Interviewer: The target is transcription elongation factor GreAB from Bacteroidota: MEDNIKITDLDYARLYNLLNRSKKTKTEELRNITVLENEIRRAERVDPKEISPDIVTMNSQVEVVDLDTSKSMVIKLVYPGDADFRYGKVSILSLLGSALLGYKVGSIVSFGAPLGKKEMIIKNIIYQPESNGEYSI

The starting nanobody, numbered sequentially along its chain, is: EVQLVESGGGLVQPGGSLRLSCAASGFTLDDYSSSWVRQAPGKGLEWIGRIKGDGTINYNPSLKSLVTISRDNSKNTLYLQMNSLRAEDTATYYCARRSPDSPRRHYWGQGTTVTVSS

Here is the predicted structure of the unmutated complex.
Amino acid sequence: MEDNIKITDLDYARLYNLLNRSKKTKTEELRNITVLENEIRRAERVDPKEISPDIVTMNSQVEVVDLDTSKSMVIKLVYPGDADFRYGKVSILSLLGSALLGYKVGSIVSFGAPLGKKEMIIKNIIYQPESNGEYSI
Amino acid sequence: EVQLVESGGGLVQPGGSLRLSCAASGFTLDDYSSSWVRQAPGKGLEWIGRIKGDGTINYNPSLKSLVTISRDNSKNTLYLQMNSLRAEDTATYYCARRSPDSPRRHYWGQGTTVTVSS
């Protein structure tokens, strides 16, 4: 069974433009960008006012758990210009960030990391903009 | 074609035990990580545990004392043993594996339902 991700119309439009721009300039992220592009092209697009509160959207703050260590961490999924590892703001173009978008709480996601494949579970969404009436961020 | 088929669910009394099976076809369990996940009625998905292809097992710490994951490679079947079941363990139980063709897609079974009721 294949599951397409769900993405708001606003996030789709912004990511479409970002990914096209980034393909021209970011060689090392190209494989990750191509995977993400395919995911959003196939995605179910949803009105921001109607997206389920358990779906990761742009600017959501989420708790993830590493399945090897059972350690959790809290990140905010942001556009690249807002990325800041000191405050847990992870770029959508990163390996971890791109693996989270459009998945629901409880999903198992994985990505290739320098030390081998990592598997994580989305444990909780601490803050989703759309659930808090923020439909334009 | 990759398929995962869960079985062994049903009605069980509180305090009882149950062993769930996940028959895998189209791939070999010792080549991939596989997980058990459950969903209680009206609740989100809850991860139970994961077994890697090499046999390494990791559990959700909150469930570790209640469950045991095992694998029989000769039958290509994953098992979930559950003990001391309570009403809150009522859920649909799924096994899942990552897709070989996409790092983000997962293959899921249809699930088997466990009802714990006095």
């Amino acid at each position: 069974m294949e599951d397409n991700i769900k993405i708001t119309d606003l996030d789709y439009a912004r990511l479409y433009n970002l990914l096209n721009r980034s393909k021209k300039t970011k060689t090392e992220e190209l494989r990750n960008i191509t995977v993400l592009e395919n995911e959003i092209r196939r995605a179910e697009r949803v009105d921001p006012k109607e997206i389920s509160p358990d779906i990761v959207t742009m600017n959501s703050q989420v708790e993830v758990v590493d399945l090897d260590t059972s350690k959790s961490m809290v990140i905010k999924l942001v556009y690249p210009g807002d990325a800041d590892f000191r405050y847990g703001k992870v770029s959508i173009l990163s390996l971890l960030g791109s693996a989270l978008l459009g998945y629901k709480v409880g999903s198992i996601v994985s990505f290739g990391a320098p030390l081998g494949k990592k598997e994580m579970i989305i444990k909780n969404i601490i803050y989703q903009p759309e659930s808090n009436g923020e439909y334009s961020i | 074609e990759v398929q995962l088929v869960e079985s062994g669910g049903g009605l069980v009394q509180p305090g009882g035990s149950l062993r769930l099976s996940c028959a895998a076809s189209g791939f070999t369990l010792d080549d991939y990580s596989s997980s058990w996940v459950r969903q209680a009625p009206g609740k989100g998905l809850e991860w139970i545990g994961r077994i890697k292809g090499d046999g390494t097992i990791n559990y959700n710490p909150s469930l570790k004392s209640l469950v045991t994951i095992s694998r029989d490679n000769s039958k290509n079947t994953l098992y979930l043993q559950m003990n001391s079941l309570r009403a809150e363990d009522t859920a649909t139980y799924y096994c899942a594996r990552r897709s070989p063709d996409s790092p983000r897609r997962h293959y899921w079974g249809q699930g088997t339902t466990v009802t714990v009721s006095s």

Designer: Every structure and binding outcome here is computed rather than measured.

Interviewer: What do D30G, I57T and R98P do in the first trial?

Designer: Predicted binding stays about the same. There is one replacement in each of the binder's CDR loops, but neither version is placed reliably on the target, so there are no contacts to compare. The starting design stays.

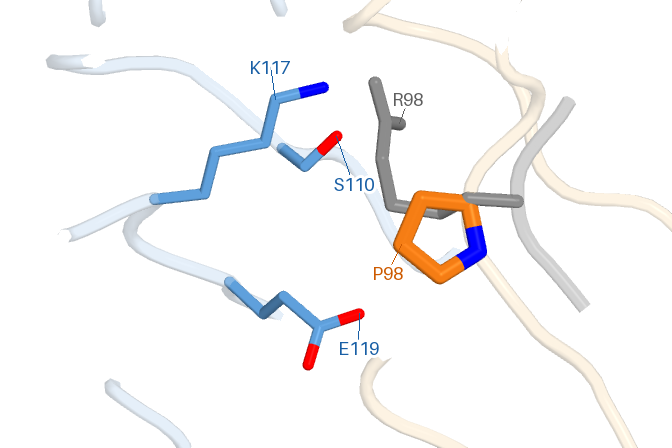
Binder R98P near target S110, K117 and E119, with the old side chain gray, the new one orange and target residues blue. Here and below, any dashes link polar atoms that lie close in one sampled model; the text goes by what most predictions agree on, which may be fewer bonds.

Interviewer: What about S102H and R104W, in CDR3?

Designer: That pair makes a poorer predicted binder and is dropped. It adds aromatic rings and removes arginine's positive charge, but without a dependable pose, the cause is unclear.

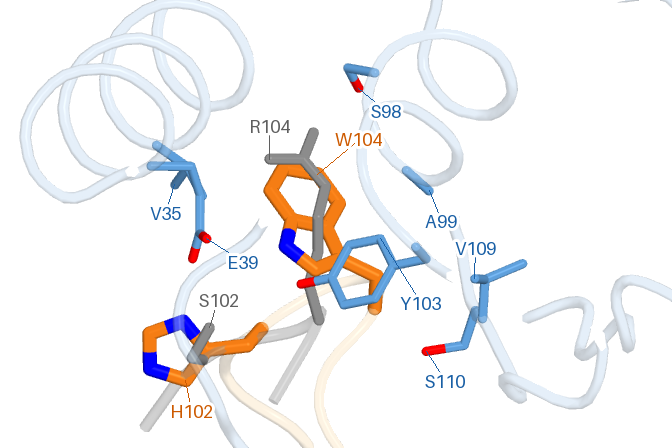
Binder R104W and S102H with target V35, E39, S98, A99 and Y103.

Interviewer: And S102Y alone?

Designer: It is a comparable predicted binder, so the starting design remains. Swapping a small serine for a large tyrosine leaves the nanobody's placement uncertain.

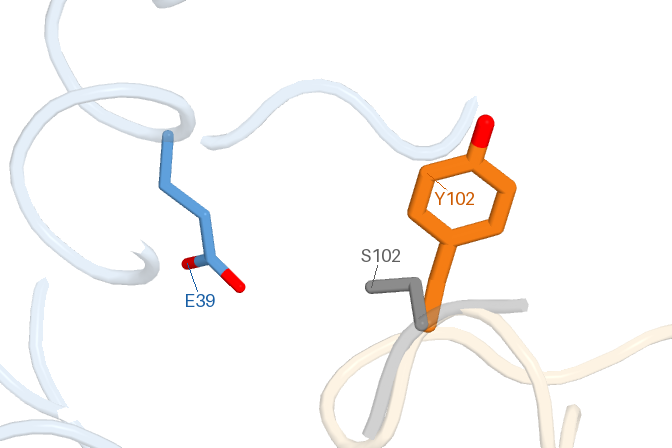
Binder S102Y beside target E39.

Interviewer: How do R98G and R104H fare?

Designer: They give a better predicted binder, which becomes the best design so far. A credible pose appears, with binder H104 resting against target A99 and Y103 and hydrogen-bonding to the backbone of target S110. Histidine's compact, polar ring seems suited to doing both jobs. Binder G98 makes no consistent contact, though glycine may let CDR3 bend differently. Either replacement could contribute.

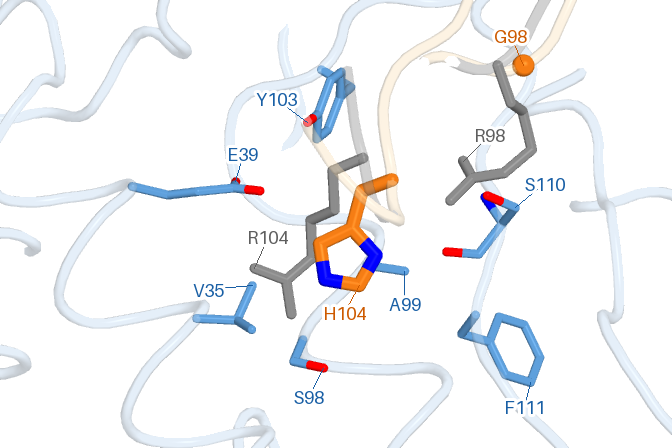
Binder R104H and R98G with target V35, A99, Y103 and S110.

Interviewer: From there, what happens with S99M and H104L?

Designer: The result is a far poorer predicted binder, and it is discarded. The pose becomes unreliable. Binder S99 has no regular target contact to lose, whereas leucine at 104 removes the ring and its ability to hydrogen-bond. That suggests H104L, but this trial cannot separate the two.

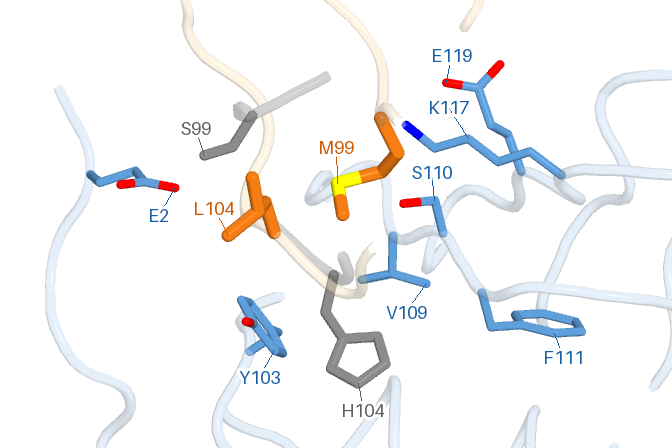
Binder H104L and S99M, laid onto the earlier design's pose, near target E2, Y103, S110 and K117.

Interviewer: What does S35N do in CDR1?

Designer: It yields a better predicted binder and is carried forward. Binder S35 only grazes target L67 and I108, while the longer asparagine sits against I108, probably filling the space better. Elsewhere, binder W47 meets target I108, and binder W108 gains a hydrogen bond with target M1, backbone to backbone. Binder N58 loses contact with target D68, and binder Y59 with target S70.

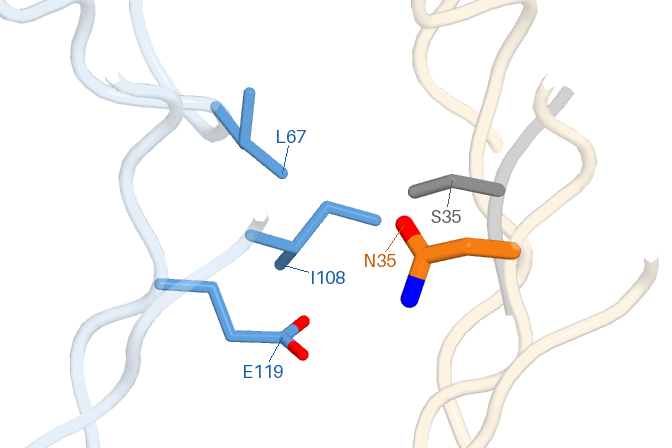
Binder S35N with target L67, I108 and E119.

Interviewer: And N35S together with I57T?

Designer: This is a poorer predicted binder, so neither is kept. Serine again only skims target L67 and I108, and binder position 57, in CDR2, has no lasting contact either way. Given the previous trial, losing asparagine is the likely cause.

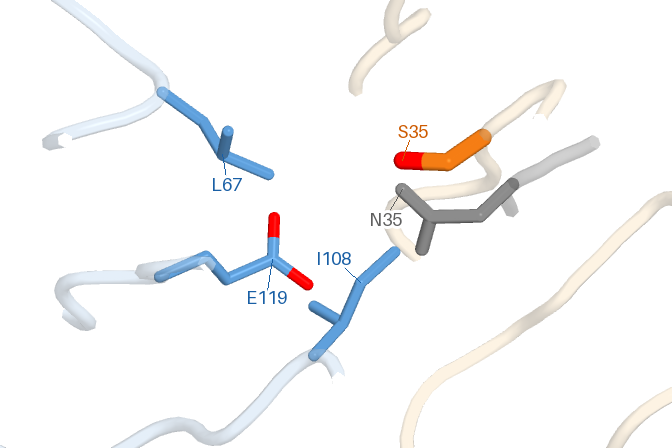
Binder N35S with target L67, I108 and E119.

Interviewer: What comes of N35S, G53A and H104R?

Designer: They make a poorer predicted binder and are set aside. Binder R104 still touches target A99 and forms hydrogen bonds with target S98 and Y103, but it lacks histidine's packing against target V35, S98 and Y103 and its bond to the S110 backbone. Binder S35 loosens the contact with target I108, and binder A53 does not engage the target. Binder W47, S99 and H106 also lose contacts with target I108, E2 and E119, respectively. No single replacement can take the blame.

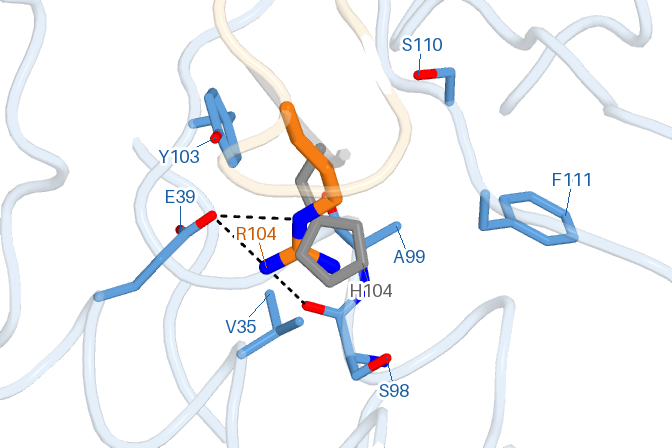
Binder H104R among target V35, S98, A99, Y103 and S110.

Interviewer: What about H104L by itself?

Designer: It is a far poorer predicted binder, so histidine stays. Binder H104 nestles among target V35, S98, A99 and Y103 while bonding to the S110 backbone, and with leucine no trustworthy pose remains. Hydrophobic bulk is apparently not enough here, where a flat ring that can hydrogen-bond seems to fit.

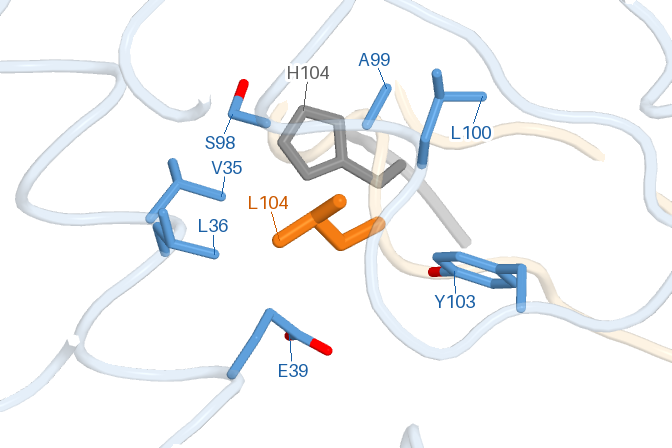
Binder H104L among target V35, S98, A99 and Y103.

Interviewer: Further along CDR3, how do H106I and Y107E do?

Designer: The pair produces a much poorer predicted binder and is dropped. Binder H106 lies against target I108 and V109 and hydrogen-bonds to target E119 and the I108 backbone, while binder Y107 rests on target E2. After the replacements, the placement is uncertain. Isoleucine's side chain cannot hydrogen-bond, and glutamate may repel target E2, so either could be responsible.

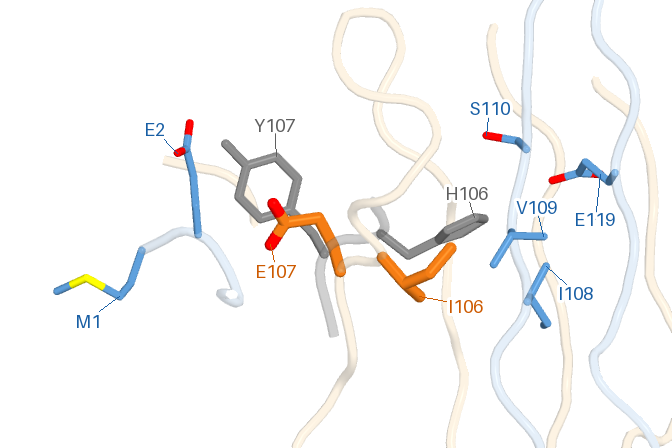
Binder H106I and Y107E with target E2, I108, V109 and E119.

Interviewer: What is the effect of Y32G in CDR1 and G53A in CDR2?

Designer: A better predicted binder results, and both join the best design so far. Neither position holds a target contact before or after, and binder R50 loses a hydrogen bond to the backbone of target L67. The contacts don't explain this gain.

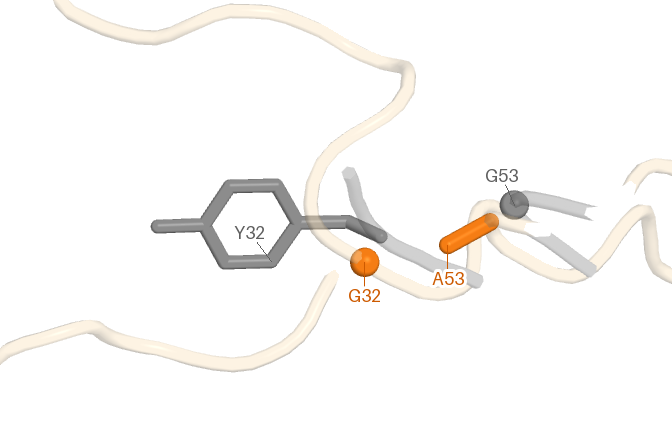
Binder Y32G and G53A, with no target residue close enough to draw.

Interviewer: How does N58K, in CDR2, turn out?

Designer: Lysine makes a poorer predicted binder and is not kept. Binder N58 leans on target L67, whereas lysine lies against target D68 and hydrogen-bonds to its backbone. Binder W108 gains contact with target I108, but binder S33 loses its hydrogen bond to target E119, and binder R105 its salt bridge with target E39. Those losses may outweigh the gains.

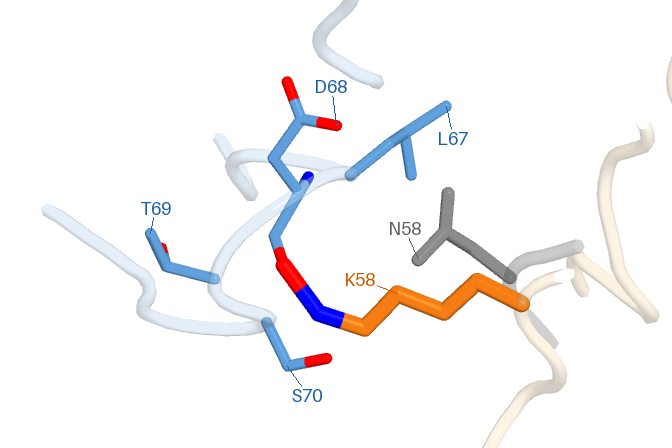
Binder N58K with target L67, D68, T69 and S70.

Interviewer: And N58A?

Designer: It too is a poorer predicted binder, so asparagine stays. The short alanine scarcely reaches target L67. Binder R50 regains its bond to that residue's backbone, but binder N35 loses a hydrogen bond to target E119. Asparagine's intermediate size may suit this spot better than either alanine or lysine.

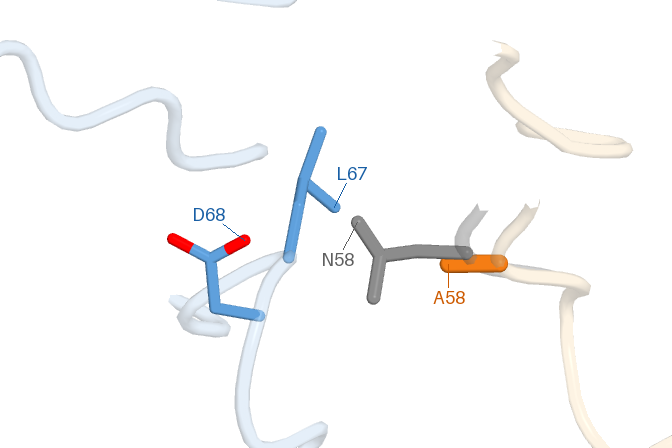
Binder N58A beside target L67 and D68.

Interviewer: What about N58I with Y107F?

Designer: Together they give a far poorer predicted binder and are discarded. Beforehand, binder N58 touches target L67, and binder Y107 touches target M1 and E2. Afterward, there is no reliable pose. Both replacements remove polar groups, and isoleucine adds a branch near the backbone, but their effects can't be separated.

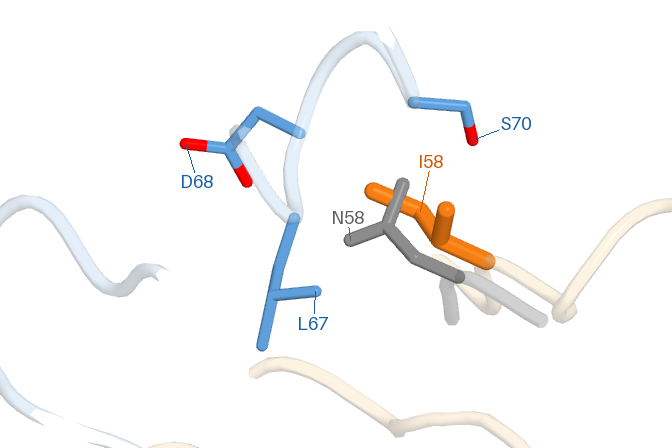
Binder N58I near target L67, D68 and S70.

Interviewer: What do P100D, D101E and S102Y do in CDR3?

Designer: They make a better predicted binder, and all are carried forward. Where proline has no stable contact, binder D100 forms a salt bridge with target K117. Binder Y102 trades serine's hydrogen bond to target E39 for packing against target M1 and R42, while binder position 101 stays unengaged. The backbone of binder S99 now bonds to target K117, and binder R105 settles against target M1 and Y103, as both let go of target E2.

The charge pairing and the broader aromatic surface plausibly help, but the credit belongs to the group. S102Y alone makes little difference in the starting design.

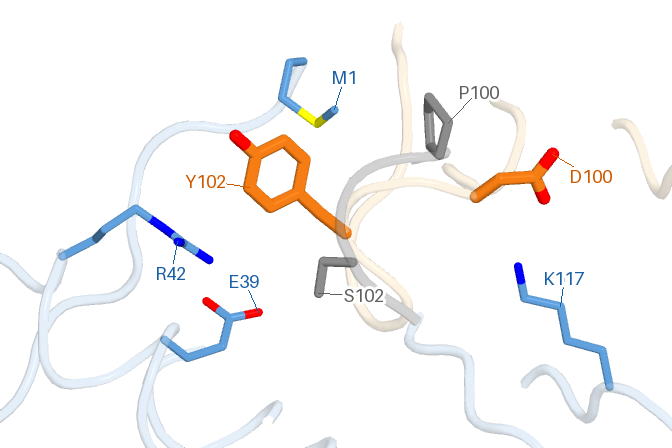
Binder S102Y and P100D with target M1, E39, R42 and K117.

Interviewer: And R50E with H104L?

Designer: That is a far poorer predicted binder, and neither replacement is kept. No dependable pose survives. Binder R50, in CDR2, lies against target L67 and forms salt bridges with target D68 and E119, so glutamate would probably be repelled. However, H104L is already very damaging alone, so the cost of R50E is unknown.

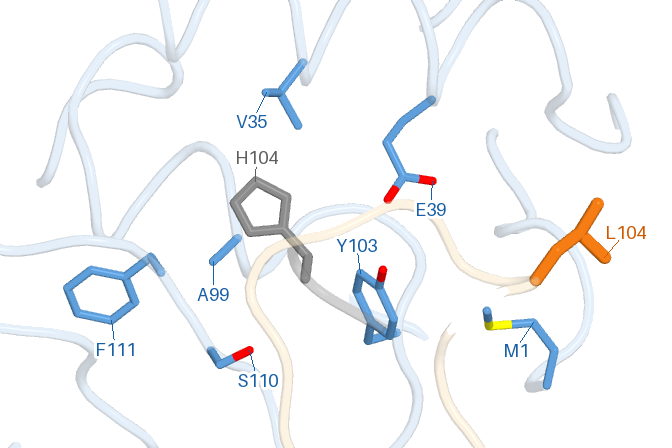
Binder H104L, laid onto the earlier design's pose, near target V35, A99, Y103 and S110.

Interviewer: Which design is best overall?

Designer: The one carrying Y32G, S35N, G53A, R98G, P100D, D101E, S102Y and R104H. It is a far better predicted binder than the start, with moderate confidence in its modelled interface: EVQLVESGGGLVQPGGSLRLSCAASGFTLDDGSSNWVRQAPGKGLEWIGRIKADGTINYNPSLKSLVTISRDNSKNTLYLQMNSLRAEDTATYYCARGSDEYPHRHYWGQGTTVTVSS

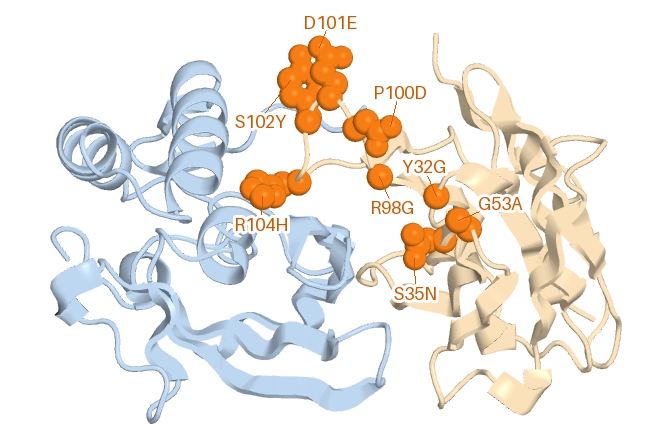
The final complex, with the target pale blue, the binder pale orange and side chains that differ from the start as orange spheres.

Interviewer: So what does this target want from a binder?

Designer: The predictions favor an interface led by CDR3. The clearest preference is histidine at binder position 104, fitting among target V35, S98, A99 and Y103 and bonding to the S110 backbone. Single replacements also support medium-sized, polar asparagines at binder position 35, against target I108 and E119, and at 58, near target L67.

Grouped replacements suggest an acid at binder position 100 for target K117, tyrosines at 102 and 107 near target M1, and a hydrogen-bonding ring at 106 for target I108, V109 and E119. The modelled contacts also point to positive side chains facing the target's acids, with binder R50 and K52 at target D68 and binder R105 at target E39. In the framework, binder W47 covers the hydrophobic target residues L67 and I121.

The predictions most clearly disfavor leucine at binder position 104, and also serine at 35 and lysine or alanine at 58. H106I with Y107E, and N58I with Y107F, are strongly disfavored as pairs.